Interviewer: What is the target?

Designer: It is a putative gamma-glutamylcyclotransferase from Actinomycetes, possibly just one domain of the protein. The binder is an 86-residue minibinder.

Interviewer: Here is the target sequence: MTHTATRLARPTSKPSGRLGQLSEDQEPLFVYGSLRFPEVLLALLDRVPANAPAQAQGWRVAALADYVYPALVPAPGTANGILLLGLTTQEWHVLDAFENEIYQLHCLSLDNNRSGWAYVCHSFVGVLPQDWDAKHFAEHELDSYVERCRIWRQRHESVRTDLGQAGSR

And the starting binder: MKVGDWEAFIESDYEVEIKEQIPTAVWIEVNGVSIFVNVAHDVFFIAINGVDYVVEPDEEEPDIVILEVDEVDGKKVNTTIRFEKL

Computed backbone of the complex, before any changes:
């Protein structure tokens, strides 16, 4: 009688609460796309967190039809990325606010017996059969992407400061 | 077979070829159709001939996930993978 999810399930996003899955400890973040680039991290966080190369088996970094950034999708093989360490609570909130609502946060098994949280896109529209080309992104998209990240960060800090001041009344 | 925190049981009308198994994932082929399942705790990431899906257990039955693949691109597959939480 019970048939649990047969061919397609849409994840239910929780209101404002993706970070509720994290413990109070500083949890590592596995990044595989635009956040791999130190210029992007500088624009969003004003620093490059401690990091190490990492791999996720059973994933690929797929190109998206309508976006310059990729999606992490299930596949035989290995996705390469980096593991960001020592993110503060504030930095986690900045990155989470930056990530599109179509991503969900999942704890993945990584190489060397490590774990890391990753933003995984659950939208299955526009996932291409080709892998995402990080070199092409770096050569053609990165500079304008970084400028958009800088603008986004400035606006995000303005809005957050205003809300914080309003809440103190 | 064990796939992450789950035990997988496969039933099919056709011969099932296990292409690869790693601690968190299994890749099978049935009647020319590729089925790949990668499990992150309670979340099942599935690729069927390169088409991606996400499955989670029903909140009312959190220890069971059933993946039924009946037909893909006009090919009958008639395969069920039942996952039971360990």
């Amino acid at each position: 009688m019970t048939h649990t999810a047969t061919r397609l399930a849409r994840p239910t996003s929780k209101p404002s609460g993706r970070l509720g899955q994290l413990s109070e400890d500083q949890e590592p973040l596995f990044v595989y796309g635009s956040l791999r680039f130190p210029e992007v991290l500088l624009a969003l966080l004003d620093r490059v967190p401690a990091n190490a190369p990492a791999q996720a088996q059973g994933w690929r970094v797929a190109a998206l039809a309508d976006y310059v950034y990729p999606a992490l999708v299930p596949a035989p093989g290995t996705a390469n990325g980096i593991l960001l360490l020592g993110l503060t609570t504030q930095e986690w909130h900045v990155l989470d606010a930056f990530e599109n609502e179509i991503y969900q946060l999942h704890c993945l098994s990584l190489d060397n017996n490590r774990s890391g949280w990753a933003y995984v896109c659950h939208s299955f529209v526009g996932v291409l059969p080709q892998d995402w080309d990080a070199k092409h992104f770096a050569e053609h998209e990165l500079d304008s992407y970084v400028e958009r990240c800088r603008i986004w960060r400035q606006r995000h800090e303005s809005v957050r400061t205003d809300l914080g001041q309003a809440g103190s009344r | 077979m064990k796939v992450g925190d789950w035990e997988a049981f496969i039933e099919s009308d056709y011969e099932v070829e296990i292409k690869e198994q790693i601690p968190t994932a299994v890749w099978i082929e049935v009647n020319g159709v590729s089925i790949f399942v990668n499990v992150a705790h309670d979340v099942f990431f599935i690729a069927i001939n390169g088409v991606d899906y996400v499955v989670e257990p029903d909140e009312e039955e959190p220890d069971i996930v059933i993946l039924e693949v009946d037909e893909v691109d006009g090919k009958k597959v008639n395969t069920t993978i039942r996952f039971e939480k360990l």

Where is the site?

Designer: It spans target strands carrying Q57, W59, R60, V73, P74, H106 and V120, and loops carrying G58, A75, P76, H122, F124, V127 and residues near the N-terminus. The binder meets it with a face of beta strands. All structures and outcomes here are computed rather than measured, with binding changes reflecting how a prediction model rates each variant's interface.

Interviewer: Does Y53->W in the binder impair binding?

Designer: Yes, predicted binding is impaired. Y53, on strand 7, only grazes target F124, and tryptophan grazes target H3 instead. The pose shifts, with binder F45 gaining target L108 and binder V43 losing target H106. The larger ring may disturb the fit without finding useful packing.

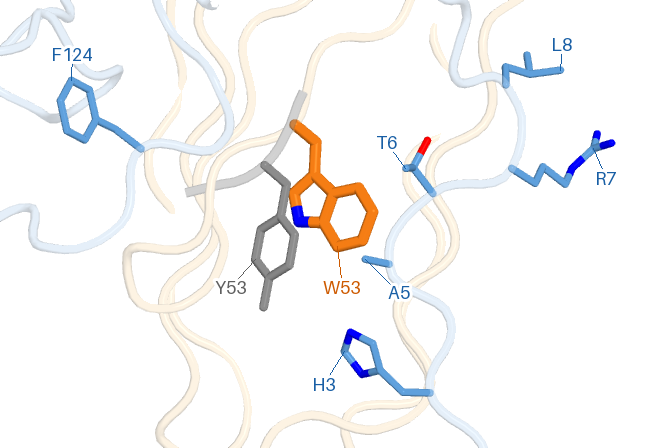
Y53->W near target H3 and F124, with the old side chain gray, the new one orange and target residues blue. Only one of the repeated predictions is pictured each time, with dashes for its possible hydrogen bonds; some don't hold up in repeat predictions, and the text doesn't count them.

Interviewer: What is the impact of F45->L + Y53->L on binding strength?

Designer: Predicted strength drops sharply, and no reliable pose emerges. F45, on strand 6, normally lies against target W59, P74, H106, V120 and H122. Losing that ring is a plausible cause, though Y53 changes too.

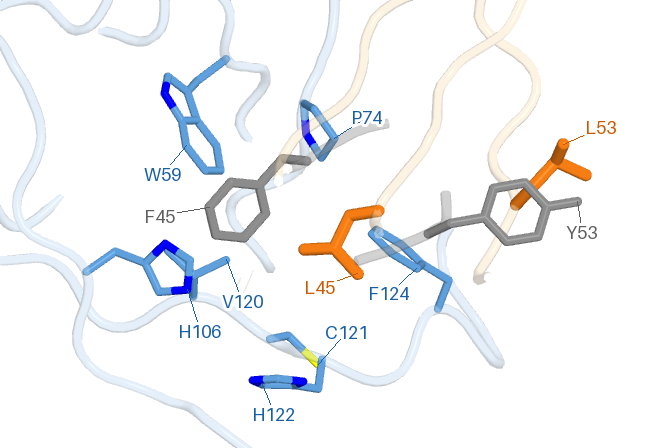
F45->L + Y53->L with target W59, P74, H106, H122 and F124.

Interviewer: Is binding worse or better with Q21->L?

Designer: Far worse in the prediction, which cannot place the binder with confidence. Q21, on strand 3, has no consistent contact with the target, so the contacts don't explain this.

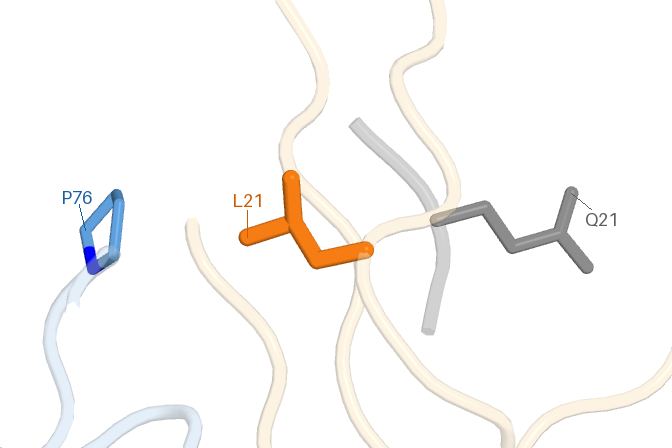
Q21->L, overlaid on the working design's pose, with target P76.

Interviewer: Would F45->W alone leave the binder binding any differently?

Designer: Yes, it is expected to bind much more weakly. Tryptophan reaches the same target residues as phenylalanine, but neighboring binder A47 loses target P74. I infer that the bulkier ring fits less well and keeps the strand from settling.

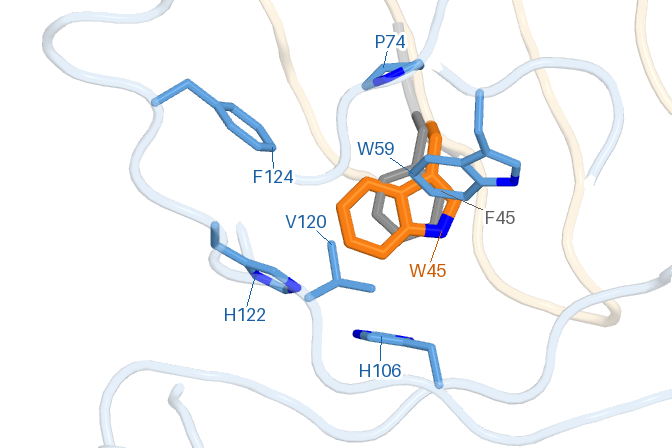
F45->W among target W59, P74, H106, V120 and H122.

Interviewer: Is W27->L + F45->A bad news for binding?

Designer: Yes, modelled binding suffers badly. W27, on strand 4, rests against target P76, which leucine hardly reaches. Alanine at 45 keeps target W59 and P74 but gives up H106, V120 and H122. Both substitutions remove packing surface, and either could be responsible.

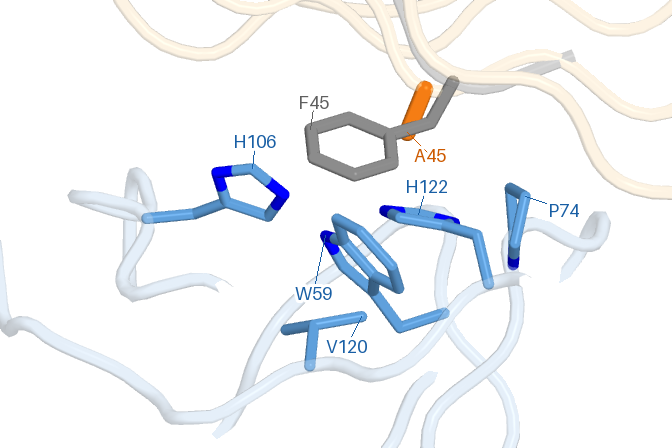
F45->A with target W59, P74, H106, V120 and H122.

Interviewer: Does F45->W + V55->M impair binding?

Designer: Yes, severely, according to the prediction. Tryptophan again keeps phenylalanine's partners, methionine on strand 7 meets target A5 as valine does, and the pose moves. F45->W already fares badly alone, and methionine brings no rescue.

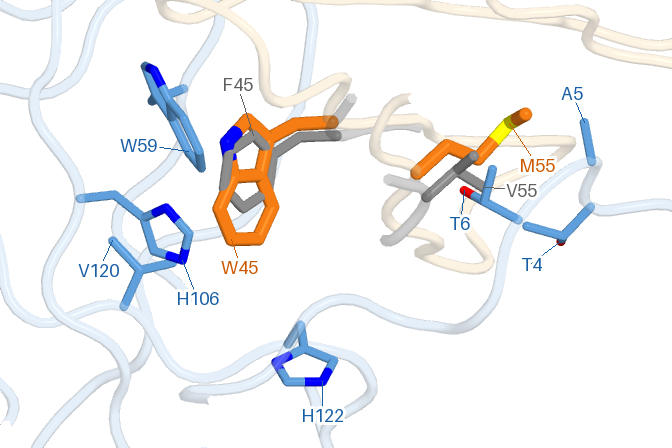
F45->W + V55->M with target A5, W59, H106, V120 and H122.

Interviewer: What does F36->Q do to binding strength?

Designer: Computed strength falls steeply, leaving no dependable pose. F36, on strand 5, covers target G58, P74, A75 and P76. Glycine, alanine and proline offer a largely nonpolar surface, which probably suits a flat ring better than a flexible, polar amide.

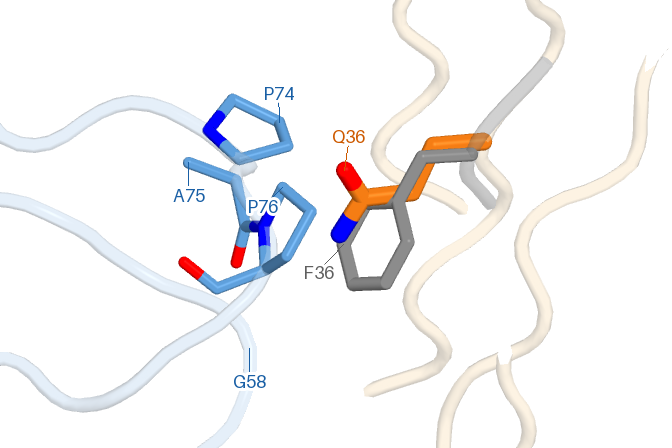
F36->Q beside target G58, P74, A75 and P76.

Interviewer: Is binding worse or better with D58->T + I66->M?

Designer: Neither; predicted binding is about the same. Binder loop position 58 makes no lasting contact with either side chain. On strand 8, I66 brushes target A5 and T6, while methionine makes no regular contact, and binder E68 picks up target H3. These look like minor exchanges at the rim. The working design is still the starting sequence.

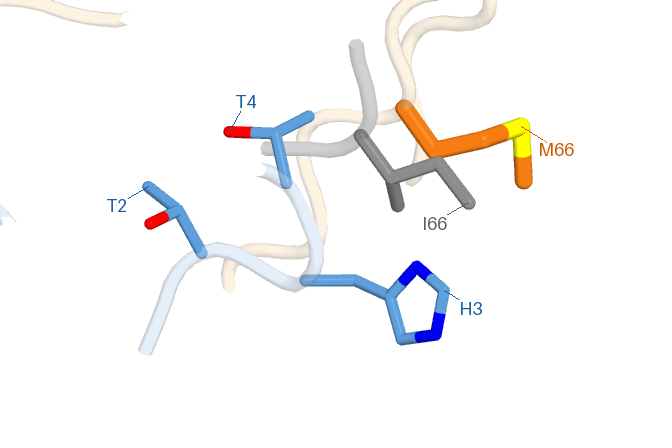
I66->M near target T2, H3 and T4.

Interviewer: Would V43->L make the binder bind any differently?

Designer: Yes, far more weakly in the model. Both side chains sit against target H106 from strand 6, so the contacts leave the loss unexplained. Valine's compact, beta-branched shape may suit the strand and the available space better.

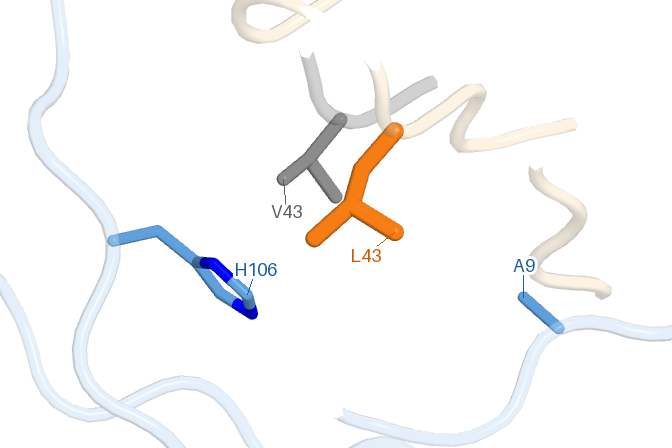
V43->L with target A9 and H106.

Interviewer: Is H41->W + D52->M bad news?

Designer: No, the prediction is roughly neutral. At binder loop position 41, tryptophan turns a glancing contact with target C107 into packing. On strand 7, D52 lies against target V73, P74 and F124, and methionine keeps only the latter two. The pose shifts, the added hydrophobic surface brings no net gain, and neither substitution is kept.

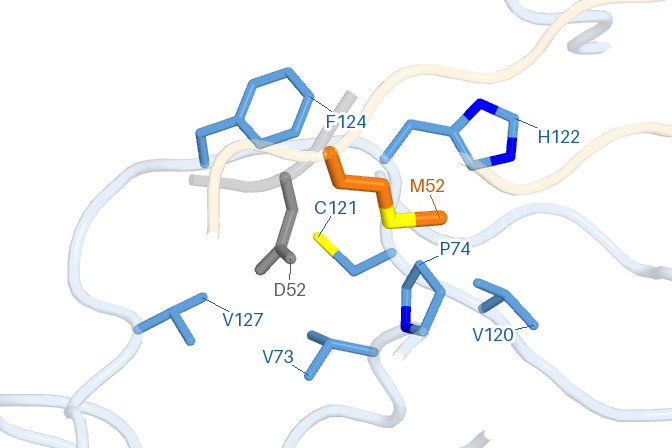
D52->M with target V73, P74 and F124.

Interviewer: Does W27->D + F45->Y impair binding?

Designer: Yes, the predicted loss is large, and the pose becomes uncertain. Aspartate replaces the ring on target P76 with a small charged group, while tyrosine adds a hydroxyl to the ring that packs on target W59 and P74. Either could be costly, and this trial can't separate them.

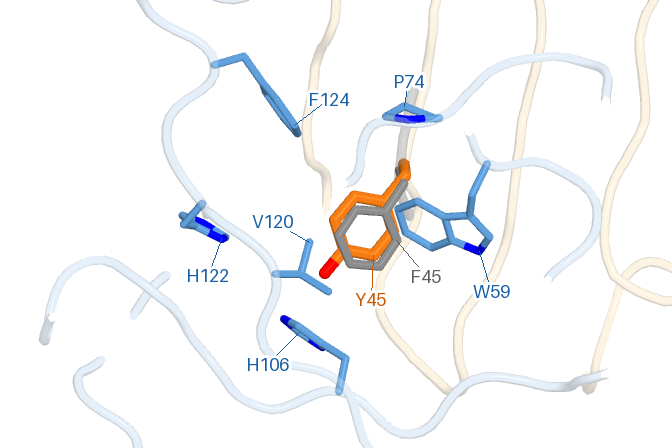
F45->Y among target W59, P74, H106, V120 and H122.

Interviewer: What is the impact of N38->L + E68->R?

Designer: Predicted binding strength increases, and this becomes the working design. N38, on strand 5, hydrogen-bonds to the backbone of target Q57 and G58. Leucine gives up those bonds but still packs against target G58 and W59. On strand 8, position 68 trades a faint contact with target T6 for faint ones with T4 and A5. Nonpolar contact with W59 or the charge reversal might help, but neither is tested alone.

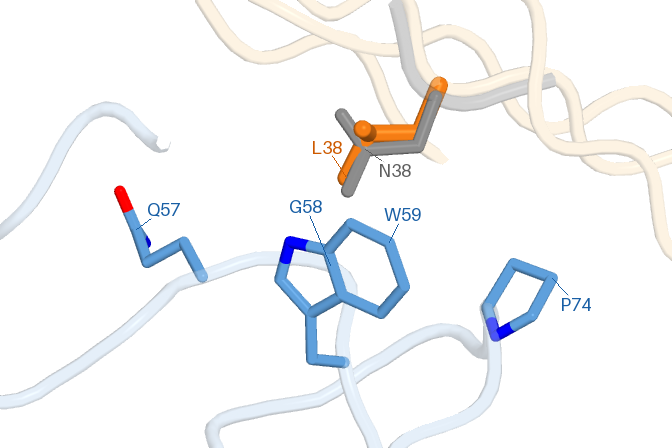
N38->L beside target Q57, G58, W59 and P74.

Interviewer: Is binding worse or better with V72->W?

Designer: Worse, as modelled. In a binder loop, V72 just reaches target H3, and tryptophan packs against it. However, the pose shifts and binder V54 loses target A9. The firmer contact with the target's N-terminus may come at the expense of the fit elsewhere.

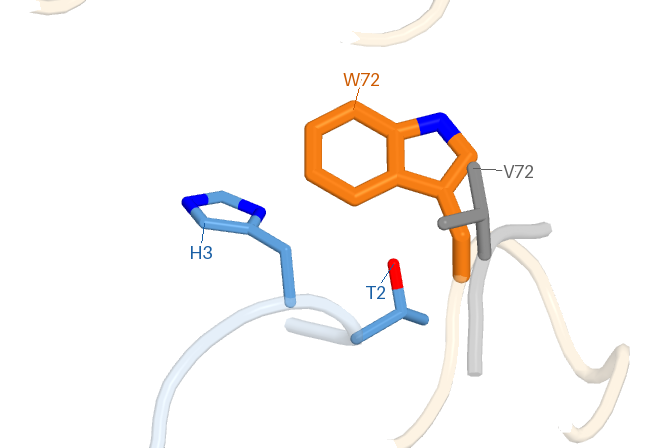
V72->W near target T2 and H3.

Interviewer: Would F45->M + V54->F leave binding any different from the working design's?

Designer: Yes, it is predicted to be much weaker, with no trustworthy pose. Methionine removes the ring that, in this design, meets target W59, P74 and H106. Phenylalanine adds bulk on strand 7, where V54 fits against target A9, H122 and F124. Lost packing, crowding or both could be to blame.

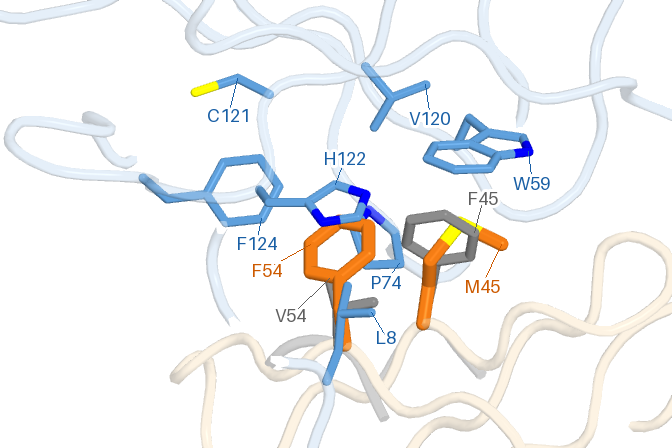
F45->M + V54->F with target W59, P74, H122 and F124.

Interviewer: Is D52->Y bad news for binding?

Designer: No, good news: predicted binding rises, and the tyrosine joins the working design. Aspartate here touches target P74 and F124. Tyrosine keeps those, extends to V73 and V127, and hydrogen-bonds to target R60, although binder V54 loses target A9. A ring that covers the hydrophobic patch and carries a polar tip probably explains the gain. Methionine, tried earlier with H41->W, offers neither ring nor hydroxyl.

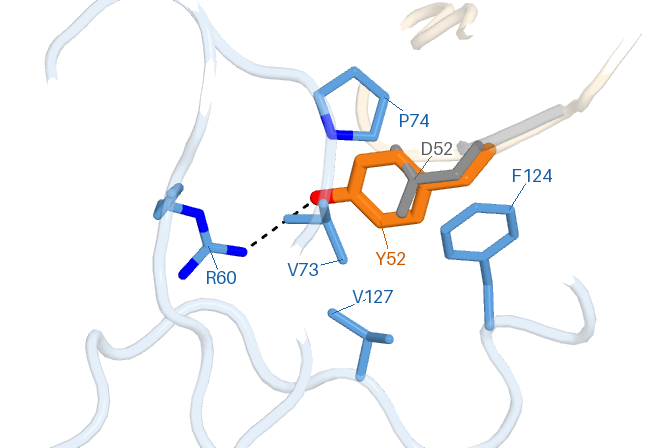
D52->Y with target R60, V73, P74, F124 and V127.

Interviewer: Does L38->Q + I46->V impair binding?

Designer: No, computed binding stays essentially intact. Glutamine restores the hydrogen bonds to the backbone of target Q57 and G58 and still packs on W59. Position 46, on strand 6, only skims target P74 either way, and binder F45 regains target V120. Position 38 seems to accept polar or nonpolar chemistry, which cautions against crediting leucine for the earlier gain. The working design keeps L38 and I46.

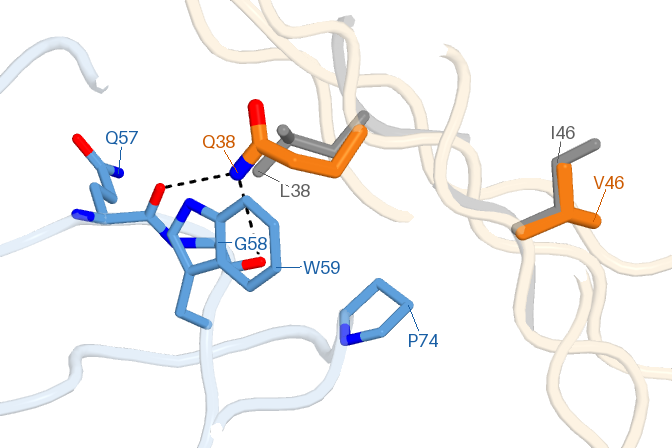
L38->Q + I46->V with target Q57, G58, W59 and P74.

Interviewer: How does F45->T + Y52->L affect binding strength?

Designer: Expected strength decreases greatly, and the model finds no convincing pose. Both aromatic rings flanking target P74 are gone. Threonine is probably too small to span target W59 and H106, and leucine cannot hydrogen-bond to target R60. Their shares of the loss are unknown.

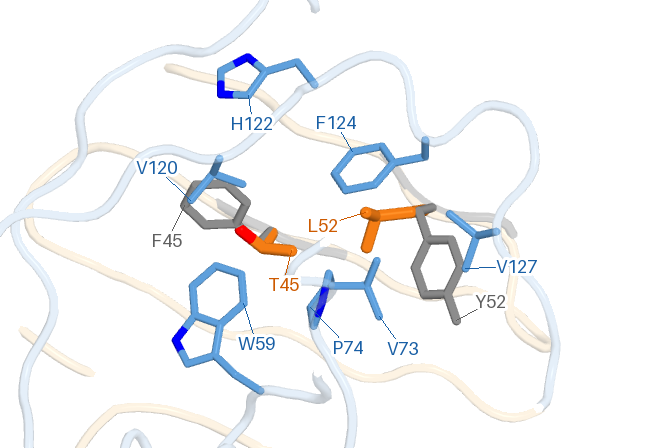
F45->T + Y52->L, overlaid on the working design's pose, with target W59, V73, P74, F124 and V127.

Interviewer: Is binding worse or better with E56->D?

Designer: Neither; it is predicted to be about unchanged, though the pose shifts. E56, in a binder loop, lightly touches target T6, and the shorter aspartate keeps the charge but loses that touch. The contact appears to matter little, and the working design retains E56.

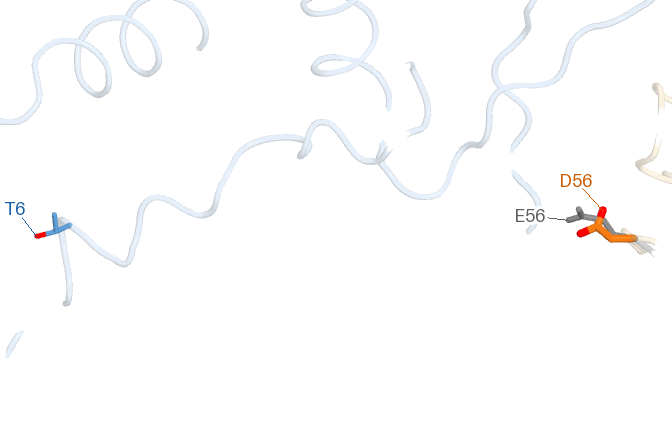
E56->D near target T6.

Interviewer: Which design is best overall?

Designer: The one carrying N38->L + E68->R + D52->Y. It is predicted to bind far better than the start, with a confidently modelled interface.

Its sequence is: MKVGDWEAFIESDYEVEIKEQIPTAVWIEVNGVSIFVLVAHDVFFIAINGVYYVVEPDEEEPDIVILRVDEVDGKKVNTTIRFEKL

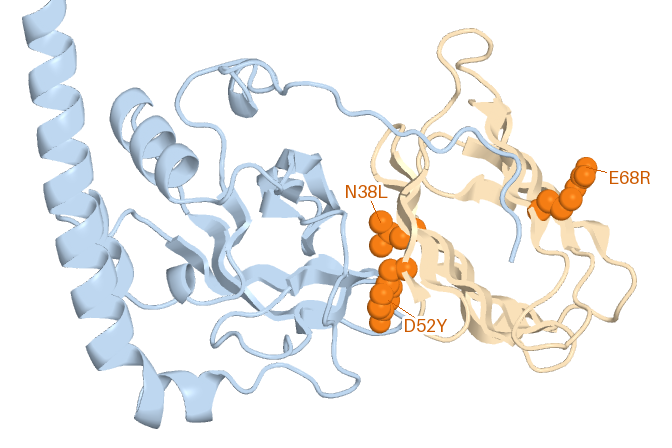
The whole final complex, with the target pale blue, the binder pale orange and side chains that differ from the start as orange spheres.

Interviewer: What does this target want from a binder?

Designer: The predictions favor a strand face with aromatic rings gathered around target P74. Binder F36 covers the target's G58, A75 and P76 side, and F45 reaches target W59 and H106. Every variant replacing F45 fares much worse, though only tryptophan is tested alone. At binder 52, the favored side chain is tyrosine, packing on target V73, F124 and V127 and hydrogen-bonding to R60.

Around those rings, the predictions favor compact valine at binder 43, against target H106. The best design also keeps V54 against target H122 and F124, A47 against P74, W27 against P76 and I22 against Q57, though none of these is varied alone. Binder 38 appears able to meet target W59 with either leucine or glutamine.

They argue against glutamine in place of F36, extra bulk at binder 43 or 45, and tryptophan at binder 53 or 72, out toward the target's N-terminus. They also favor leaving binder Q21 alone, even though it makes no consistent contact with the target.